# Mutating an antibody Fv against a LuxR C-terminal-related transcriptional regulator

Target, a LuxR C-terminal-related transcriptional regulator from Cytophagales: MRKIKEEVVLTSREKEVLGLILKEFTAREIADKLFIAQSTVETHRKNLIHKTGVRNTMGLVKYGVEHGF

Starting Fv, with VH and VL each numbered sequentially: VH: EVQLQQPGPVLVKPGPSVKISCKASGFTFTEYVIHWVKQSHGKSLEWIGLVNLKDLETYYNQQFKGKATLTVDTSSSTAYMDLNSLTSEDSAVYYCTRIKSGSQYMDVWGTGTTVTVSS VL: QIVLTQSPALMAASPGEKVTITCSVSSSVSTEYFHWYQQKSETSPKPWIYGASNLASGVPVRFSGSGSGTSYSLTISSMEAEDAATYYCQQKRGHQLTFGGGTKLEIK

The predicted pose of the binder on its target:
């Protein structure tokens, strides 16, 4: 089964984190806003990169703009 | 209707523990962070700690570490606070309250539970 | 630990008077993380002003909030009997929250 055919399914927390990345908040600021650890924010960022197939955070910004986040 | 229901007043003896429930209704429980607040005899409010219902993380006011334990039962939409080693200094009204994930203020407060530790 | 100091602790105002309650914070906090709550006798606190200056749902427009950094205030442009209550400021830094000691506002 090809992974490209699977829909990108972001968790509600991943969507929240992506939205805050687009607003240029740092990982620490995101952690503060969501009441989670900074390491948890970094885990969500890594999962976002994996699920969307982008290379880095700049790619996440482009992805988020293109998909209406 | 959005509610955080707590038990009515409790009278307890010094030494053992008490467990206070906070039953949520009328909203998606996991979209919120539950905080606990102590109000000593009609005066100061003290933040005890929080439980994040989505990420299952907890954070405590250092003054309440070892005194309070925060847990949650997601299947019943209920948060709990356990107060151990009770003394008269624990006599207070205890509130649970919620903050929506991404929000910064406590928008709904529980009904409050008055704990009286008999001397 | 961040300490919030409210002033005055107790005050009274006649109907129609302007009321100002202050909250001093021991070190600078972001306005986004600064809030006011109202508590009437025998009831739970209610959100009143959030993010220093935004009125919570149902709060009369005679209320306003201002401030930044270490100095914040809550103002009632014209006191009403229903405004008699205790007002608490609150701040957040990281995951730690603290409250002010409260200002009890009575009607004359």
């Amino acid at each position: 089964m090809r992974k490209i055919k699977e829909e990108v399914v972001l968790t509600s927390r991943e969507k929240e984190v992506l939205g805050l990345i687009l607003k240029e908040f740092t990982a620490r600021e995101i952690a503060d806003k969501l009441f989670i650890a900074q390491s948890t924010v970094e885990t969500h960022r890594k999962n976002l990169i994996h699920k969307t197939g982008v290379r880095n955070t700049m790619g996440l910004v482009k992805y988020g703009v293109e998909h209406g986040f | 209707e959005v509610q955080l229901q707590q038990p009515g007043p409790v009278l307890v003896k010094p030494g053992p523990s008490v467990k206070i429930s906070c039953k949520a209704s009328g909203f998606t429980f996991t979209e919120y962070v539950i905080h606990w607040v102590k109000q000593s005899h009609g005066k100061s409010l003290e933040w005890i700690g929080l439980v994040n219902l989505k990420d299952l993380e907890t954070y405590y006011n250092q003054q309440f570490k070892g005194k309070a334990t925060l847990t949650v039962d997601t299947s019943s939409s209920t948060a709990y606070m356990d107060l151990n080693s009770l003394t008269s200094e624990d006599s207070a009204v205890y509130y649970c309250t919620r903050i929506k994930s991404g929000s910064q203020y406590m928008d709904v407060w529980g009904t409050g539970t008055t704990v009286t530790v008999s001397s | 630990q961040i300490v919030l100091t409210q002033s005055p602790a107790l005050m009274a105002a006649s109907p129609g008077e302007k009321v100002t309650i202050t909250c001093s914070v021991s070190s600078s906090v972001s306005t986004e993380y600064f809030h006011w709550y109202q508590q009437k006798s025998e009831t739970s606190p209610k959100p009143w002003i959030y993010g220093a200056s935004n009125l919570a749902s149902g709060v009369p427009v005679r209320f306003s909030g201002s401030g930044s950094g270490t100095s914040y205030s809550l103002t009632i442009s014209s006191m009403e009997a229903e405004d008699a209550a205790t007002y608490y400021c609150q701040q957040k830094r990281g995951h730690q929250l603290t409250f002010g000691g409260g200002t009890k506002l009575e009607i004359k």

All structures and binding effects here were computed, not measured, and may be mistaken.

## VH Ser103→Glu

With VH Ser103→Glu in CDR-H3, the Fv was expected to be a much weaker binder than the parent sequence. The serine had only grazed target Lys33 and Phe35, and the variant could not be placed reliably. Such faint contacts did not explain the loss.

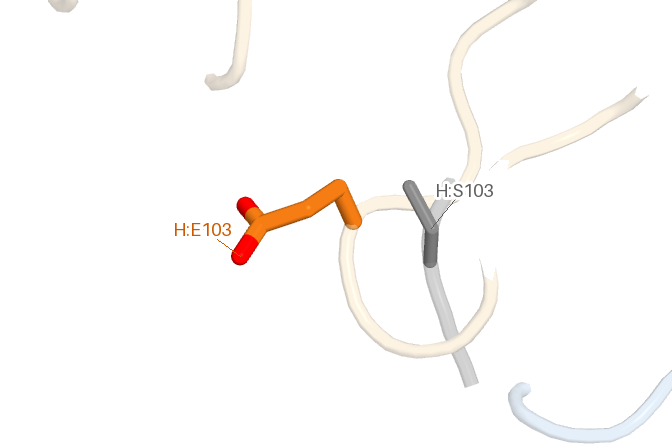
VH Ser103→Glu overlaid on the parent pose, old side chain gray and new orange, with no target residue (otherwise blue) near enough to draw. These views use one predicted model apiece and draw its polar contacts as dashes; the discussion ignores those that don't recur across predictions.

## VH Lys54→Gln + VL Lys92→Glu

VH Lys54→Gln + VL Lys92→Glu was expected to be a far weaker binder. In CDR-H2, Lys54 had formed a salt bridge with target Glu16, hydrogen-bonded to Ser12 and lain against Arg13 despite their like charges. In CDR-L3, Lys92 had hydrogen-bonded to the backbone of target Asp32 and packed against Phe35. Both positive charges were gone, and no dependable pose emerged.

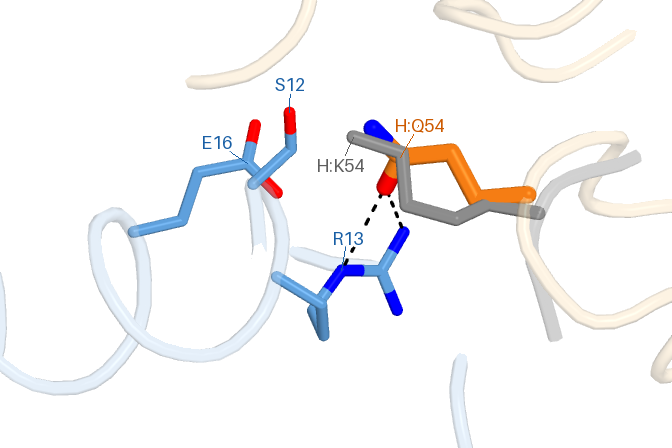
VH Lys54→Gln with target Ser12, Arg13 and Glu16.

## VH Lys54→Gln

Alone, VH Lys54→Gln was expected to be a weaker binder, and its pose was uncertain. Glutamine cannot form the salt bridge to target Glu16, a plausible cost. The milder drop suggested that VL Glu92 had added to the previous loss.

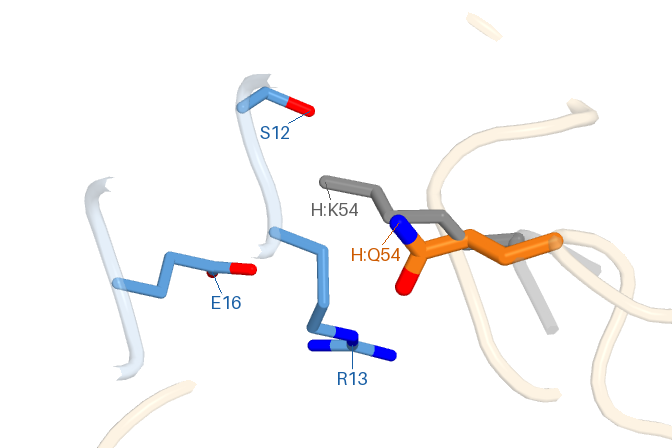
VH Lys54→Gln overlaid on the parent pose, beside target Ser12, Arg13 and Glu16.

## VH Lys54→His

VH Lys54→His gave a variant expected to be a much weaker binder, with no settled placement. Histidine is shorter, stiffer and mostly uncharged, so it may have been unable to reach target Ser12 and Glu16 as lysine had.

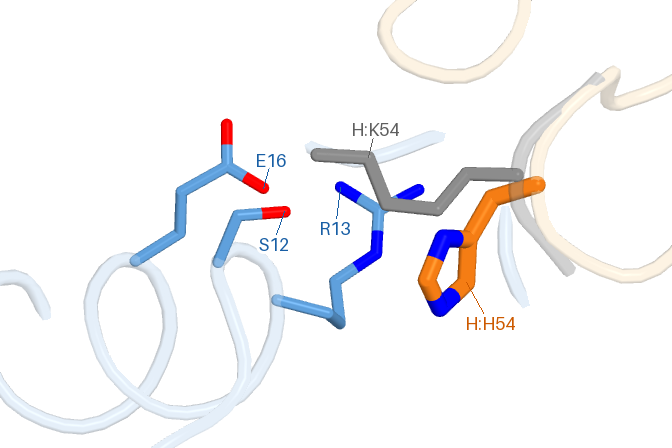
VH Lys54→His overlaid on the parent pose, near target Ser12, Arg13 and Glu16.

## VL Gly94→Ala

After VL Gly94→Ala in CDR-L3, the Fv was expected to be a far weaker binder. The glycine had merely brushed target Asp32, and the variant had no trustworthy pose. Contacts offered little explanation, though the loop may need a backbone shape that glycine adopts more easily.

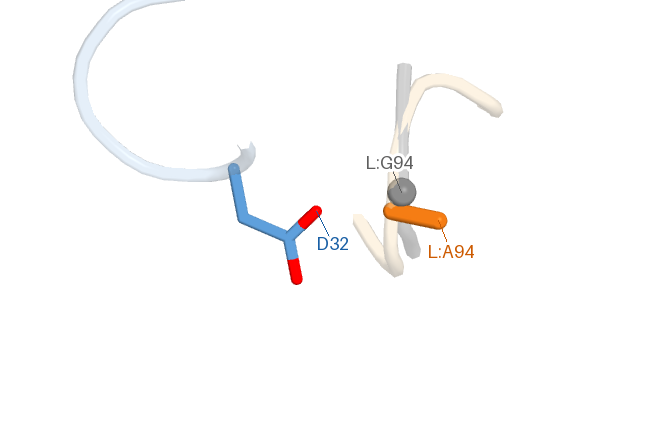
VL Gly94→Ala overlaid on the parent pose, next to target Asp32.

## VL Lys92→Met

The VL Lys92→Met variant was expected to be a weaker binder, and its position on the target was unresolved. Methionine keeps a long chain that could lie against target Phe35, but lacks lysine's charged, hydrogen-bonding tip. That tip probably mattered beside target Asp32.

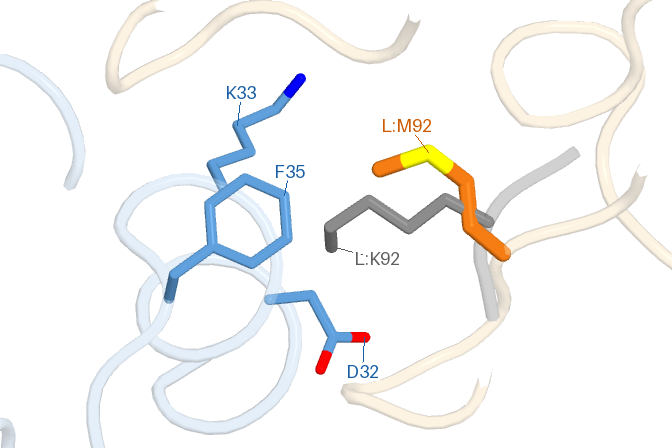
VL Lys92→Met with target Asp32, Lys33 and Phe35.

## VH Tyr59→Ile + VL Tyr33→Phe

Together, VH Tyr59→Ile + VL Tyr33→Phe made what was expected to be a weaker binder. Tyr59 in CDR-H2 had packed against target Ile36 and hydrogen-bonded to the Ala37 backbone, while Tyr33 in CDR-L1 had only skimmed target Glu29, Asp32 and Lys33. Each mutation removed a hydroxyl, but with no reliable pose or single mutants, their effects could not be separated.

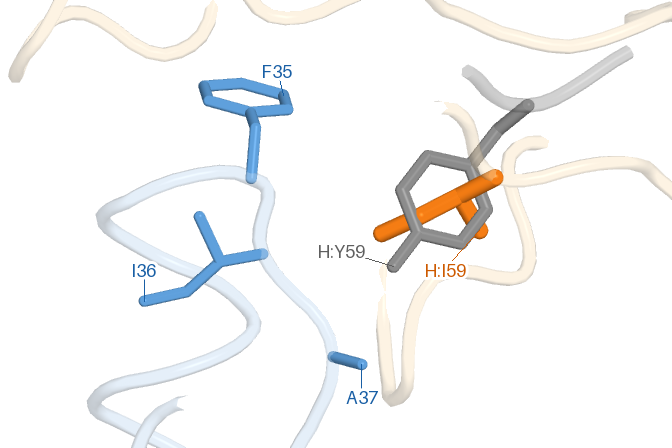
VH Tyr59→Ile with target Phe35, Ile36 and Ala37.

## VH Val33→Met + VH Gly102→Asp

VH Val33→Met + VH Gly102→Asp was expected to be a much weaker binder and could not be positioned with confidence. Val33 in CDR-H1 had rested against target Phe35, and Gly102 in CDR-H3 had shared a backbone-to-backbone hydrogen bond with target Lys33. Added bulk at either site could have disturbed the fit.

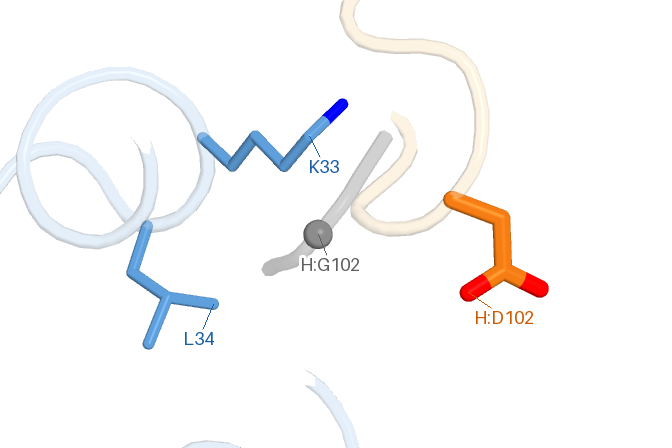
VH Gly102→Asp overlaid on the parent pose, beside target Lys33 and Leu34.

## VH Lys54→Asp

With VH Lys54→Asp, the Fv was expected to be a far weaker binder, again without a clear pose. Reversing the charge probably turned attraction to target Glu16 into repulsion, which nearby Arg13 apparently did not offset.

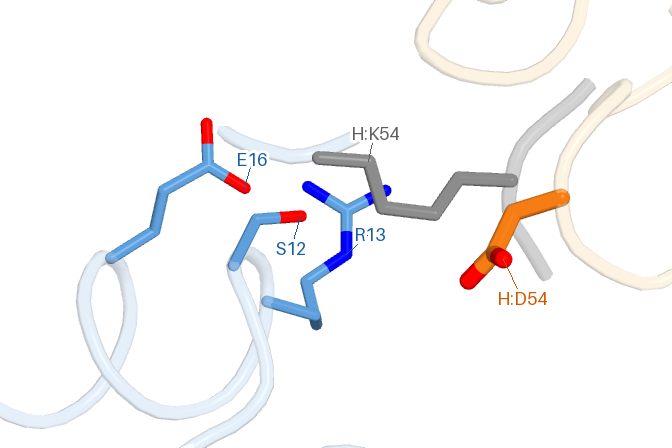
VH Lys54→Asp overlaid on the parent pose, near target Ser12, Arg13 and Glu16.

## VH Val33→Leu

VH Val33→Leu was expected to be a much weaker binder, and no convincing complex was found. Leucine is hydrophobic like valine but extends farther. As with the earlier methionine variant, the result suggested little spare room against target Phe35.

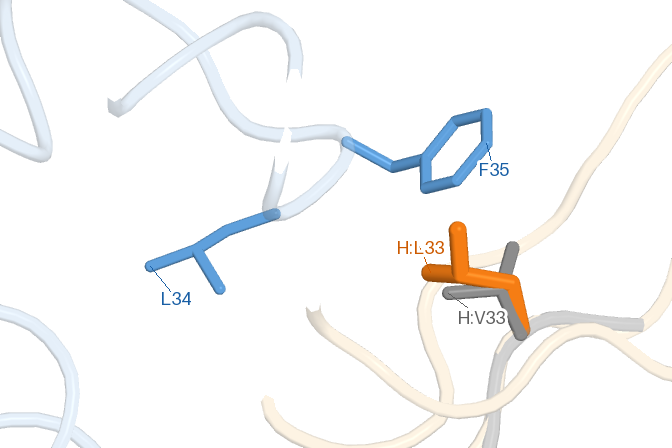
VH Val33→Leu overlaid on the parent pose, next to target Leu34 and Phe35.

## VH Ile99→Val

VH Ile99→Val in CDR-H3 was expected to be a stronger binder, and it became the parent sequence. Valine packed against target Phe35 as isoleucine had, while VH Gln104 gained a hydrogen bond to the target Lys33 backbone. Removing one carbon may have let the loop settle more comfortably around the aromatic ring.

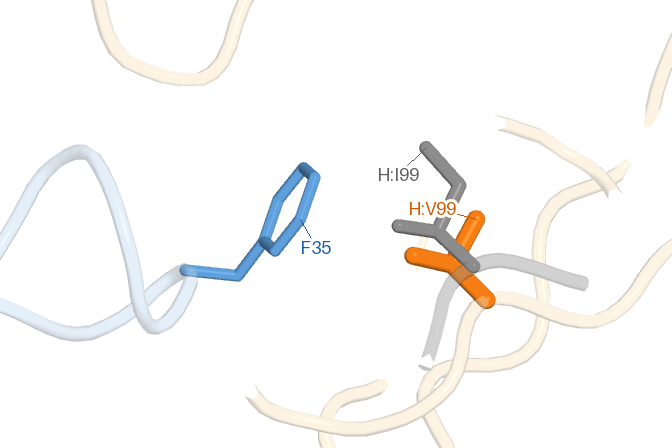
VH Ile99→Val with target Phe35.

## VH Lys54→Glu

Added to the Val99 parent sequence, VH Lys54→Glu was expected to be a far weaker binder. The pose was unreliable, and lysine's salt bridge to target Glu16 was no longer possible. Both acids had now fared badly here, pointing to charge as a likely cause.

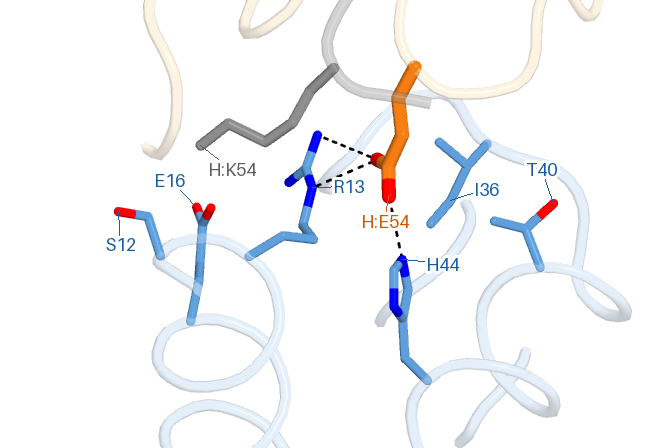
VH Lys54→Glu with target Ser12, Arg13, Glu16, Ile36, Thr40 and His44.

## VH Lys54→Gln + VH Ser103→Glu

VH Lys54→Gln + VH Ser103→Glu was expected to be a stronger binder, and both mutations joined Val99 in the parent sequence. Gln54 still lay against target Arg13, shedding the like-charge pairing but also the bonds to Ser12 and Glu16. Glu103, like the serine, only grazed target Lys33 and Phe35, and VH Tyr59 picked up packing against target Ile36.

Each mutation had been unfavorable alone, when VH position 99 was still isoleucine. The gain may therefore have depended on their pairing, on Val99 or on both, and neither could be credited separately.

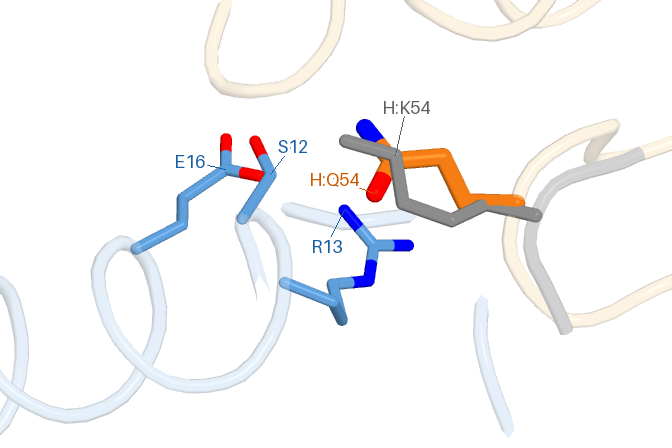
VH Lys54→Gln with target Ser12, Arg13 and Glu16.

## VH Glu103→Trp + VH Gln104→Glu

The variant with VH Glu103→Trp + VH Gln104→Glu was expected to be a much weaker binder, and its placement was doubtful. A bulky ring replaced a side chain at the fringe of target Lys33 and Phe35. Glutamate also lacks the amide with which Gln104 may have made its hydrogen bond to the target Lys33 backbone. Either change could have been responsible.

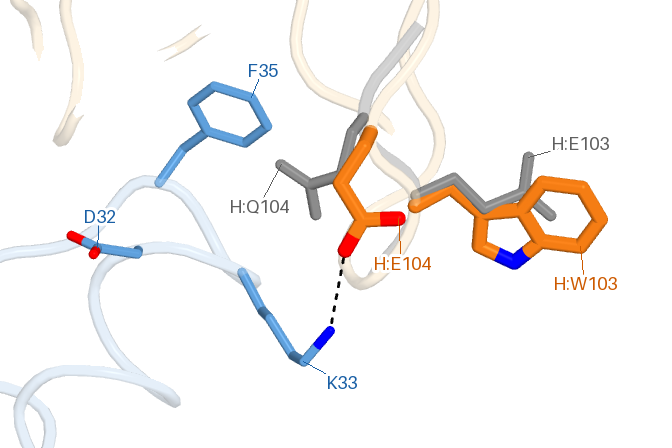
VH Glu103→Trp and VH Gln104→Glu with target Asp32, Lys33 and Phe35.

## VH Ser101→Thr

VH Ser101→Thr in CDR-H3 was expected to be a far weaker binder. Serine had hydrogen-bonded to target Arg13 and Glu16, whereas threonine only brushed Glu16, Lys33 and Leu34. VH Gly102 recovered its backbone bond to target Lys33, but VH His35 lost its packing on target Phe35, as did VH Asp55 on target Ile36 and Thr40. The extra methyl probably displaced the hydroxyl and shifted the surrounding fit.

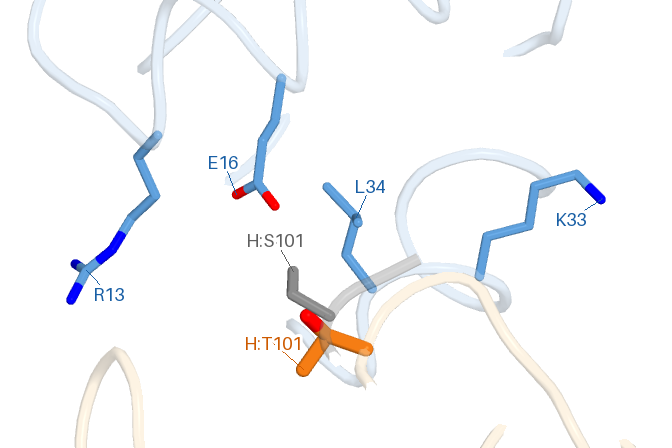
VH Ser101→Thr with target Arg13, Glu16, Lys33 and Leu34.

## VH Asp55→Glu

With VH Asp55→Glu in CDR-H2, the Fv was expected to be a stronger binder, and the mutation was carried into the parent sequence. Both acids formed a salt bridge with target Arg13, packed against Ile36 and Thr40, and hydrogen-bonded to His44. Unchanged partners left the gain unexplained, although the longer side chain may have reached them with less strain.

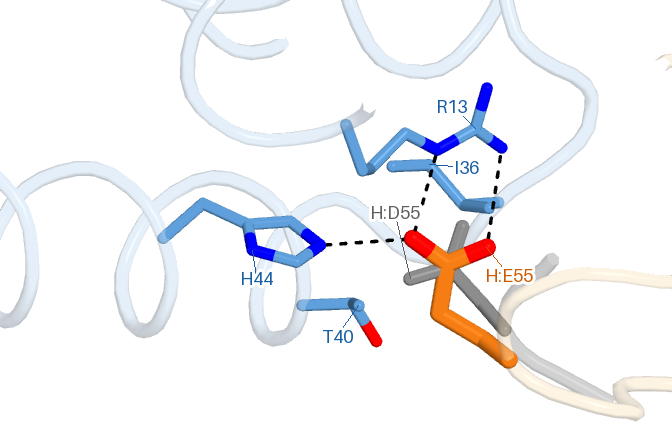
VH Asp55→Glu with target Arg13, Ile36, Thr40 and His44.

## VL His95→Gly

VL His95→Gly in CDR-L3 was expected to be a much weaker binder. Histidine had packed against target Phe35 and Ile36 and hydrogen-bonded to the Ile36 backbone, while glycine made only glancing contact with target Asp32. VH Glu57 also lost its packing on target Ile36. New packing of VH Tyr59 on target Ala37 and VL Tyr33 on target Asp32 apparently could not replace the ring.

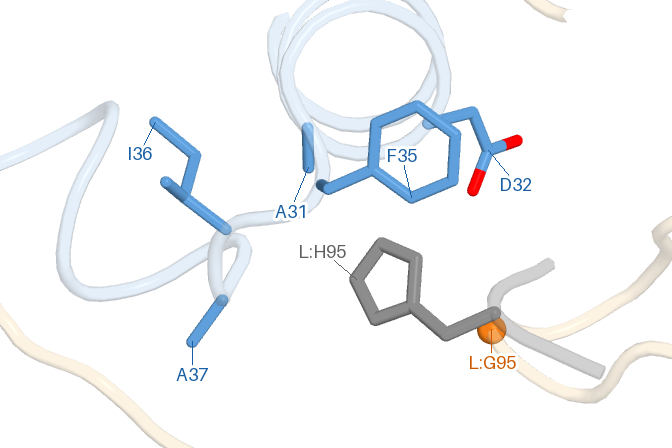
VL His95→Gly with target Ala31, Asp32, Phe35, Ile36 and Ala37.

## VH Glu57→Lys

After VH Glu57→Lys in CDR-H2, the Fv was expected to be a far weaker binder. Glutamate had packed against target Ile36 and hydrogen-bonded to Thr40 and the Ala37 backbone. Lysine made no lasting contact, probably because its charged amine cannot accept hydrogen bonds as a carboxylate does.

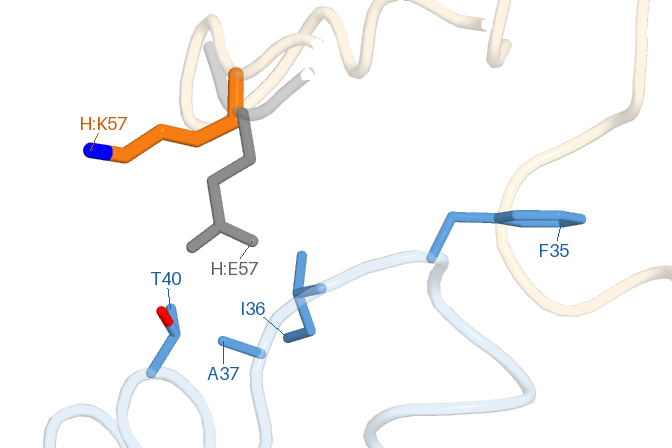
VH Glu57→Lys with target Phe35, Ile36, Ala37 and Thr40.

## The resulting design

The best design carried VH Lys54→Gln + Asp55→Glu + Ile99→Val + Ser103→Glu. It was expected to be a much stronger binder than the starting Fv, and its modelled interface was of moderate confidence.

Final sequence: VH: EVQLQQPGPVLVKPGPSVKISCKASGFTFTEYVIHWVKQSHGKSLEWIGLVNLQELETYYNQQFKGKATLTVDTSSSTAYMDLNSLTSEDSAVYYCTRVKSGEQYMDVWGTGTTVTVSS VL: QIVLTQSPALMAASPGEKVTITCSVSSSVSTEYFHWYQQKSETSPKPWIYGASNLASGVPVRFSGSGSGTSYSLTISSMEAEDAATYYCQQKRGHQLTFGGGTKLEIK

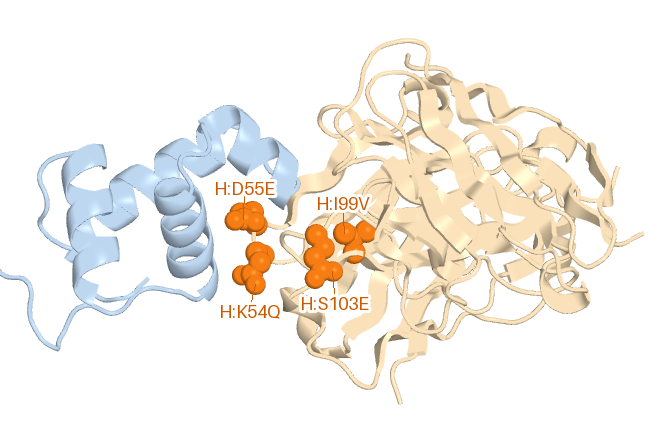
The final complex, with the target pale blue, the Fv pale orange and side chains that differ from the start as orange spheres.

## What the predictions favored

The interface centered on the target's Phe35–Ile36–Ala37 loop. Phe35 was surrounded by VH Val33, His35, Leu50 and Val99 and by VL Lys92 and His95. The predictions favored compact valines at VH 33 and 99, histidine at VL 95 and lysine at VL 92. The loop's backbone offered hydrogen bonds to VH Asn52, Glu57 and Tyr59 and to VL His95.

The flanking helices called for polar partners. Glutamate at VH 55 suited target Arg13 and His44, glutamate at VH 57 suited target Thr40, and a small serine at VH 101 linked target Arg13 and Glu16. Target Lys33 was held by VL Glu32 and VH Gln104, though neither was mutated alone. Glutamine at VH 54 was favored only alongside VH Val99 and Glu103.

The predictions argued against acids or histidine at VH 54, lysine at VH 57, removal of the VL 95 ring, and even small additions of bulk at VH 33, VH 101 or VL 94.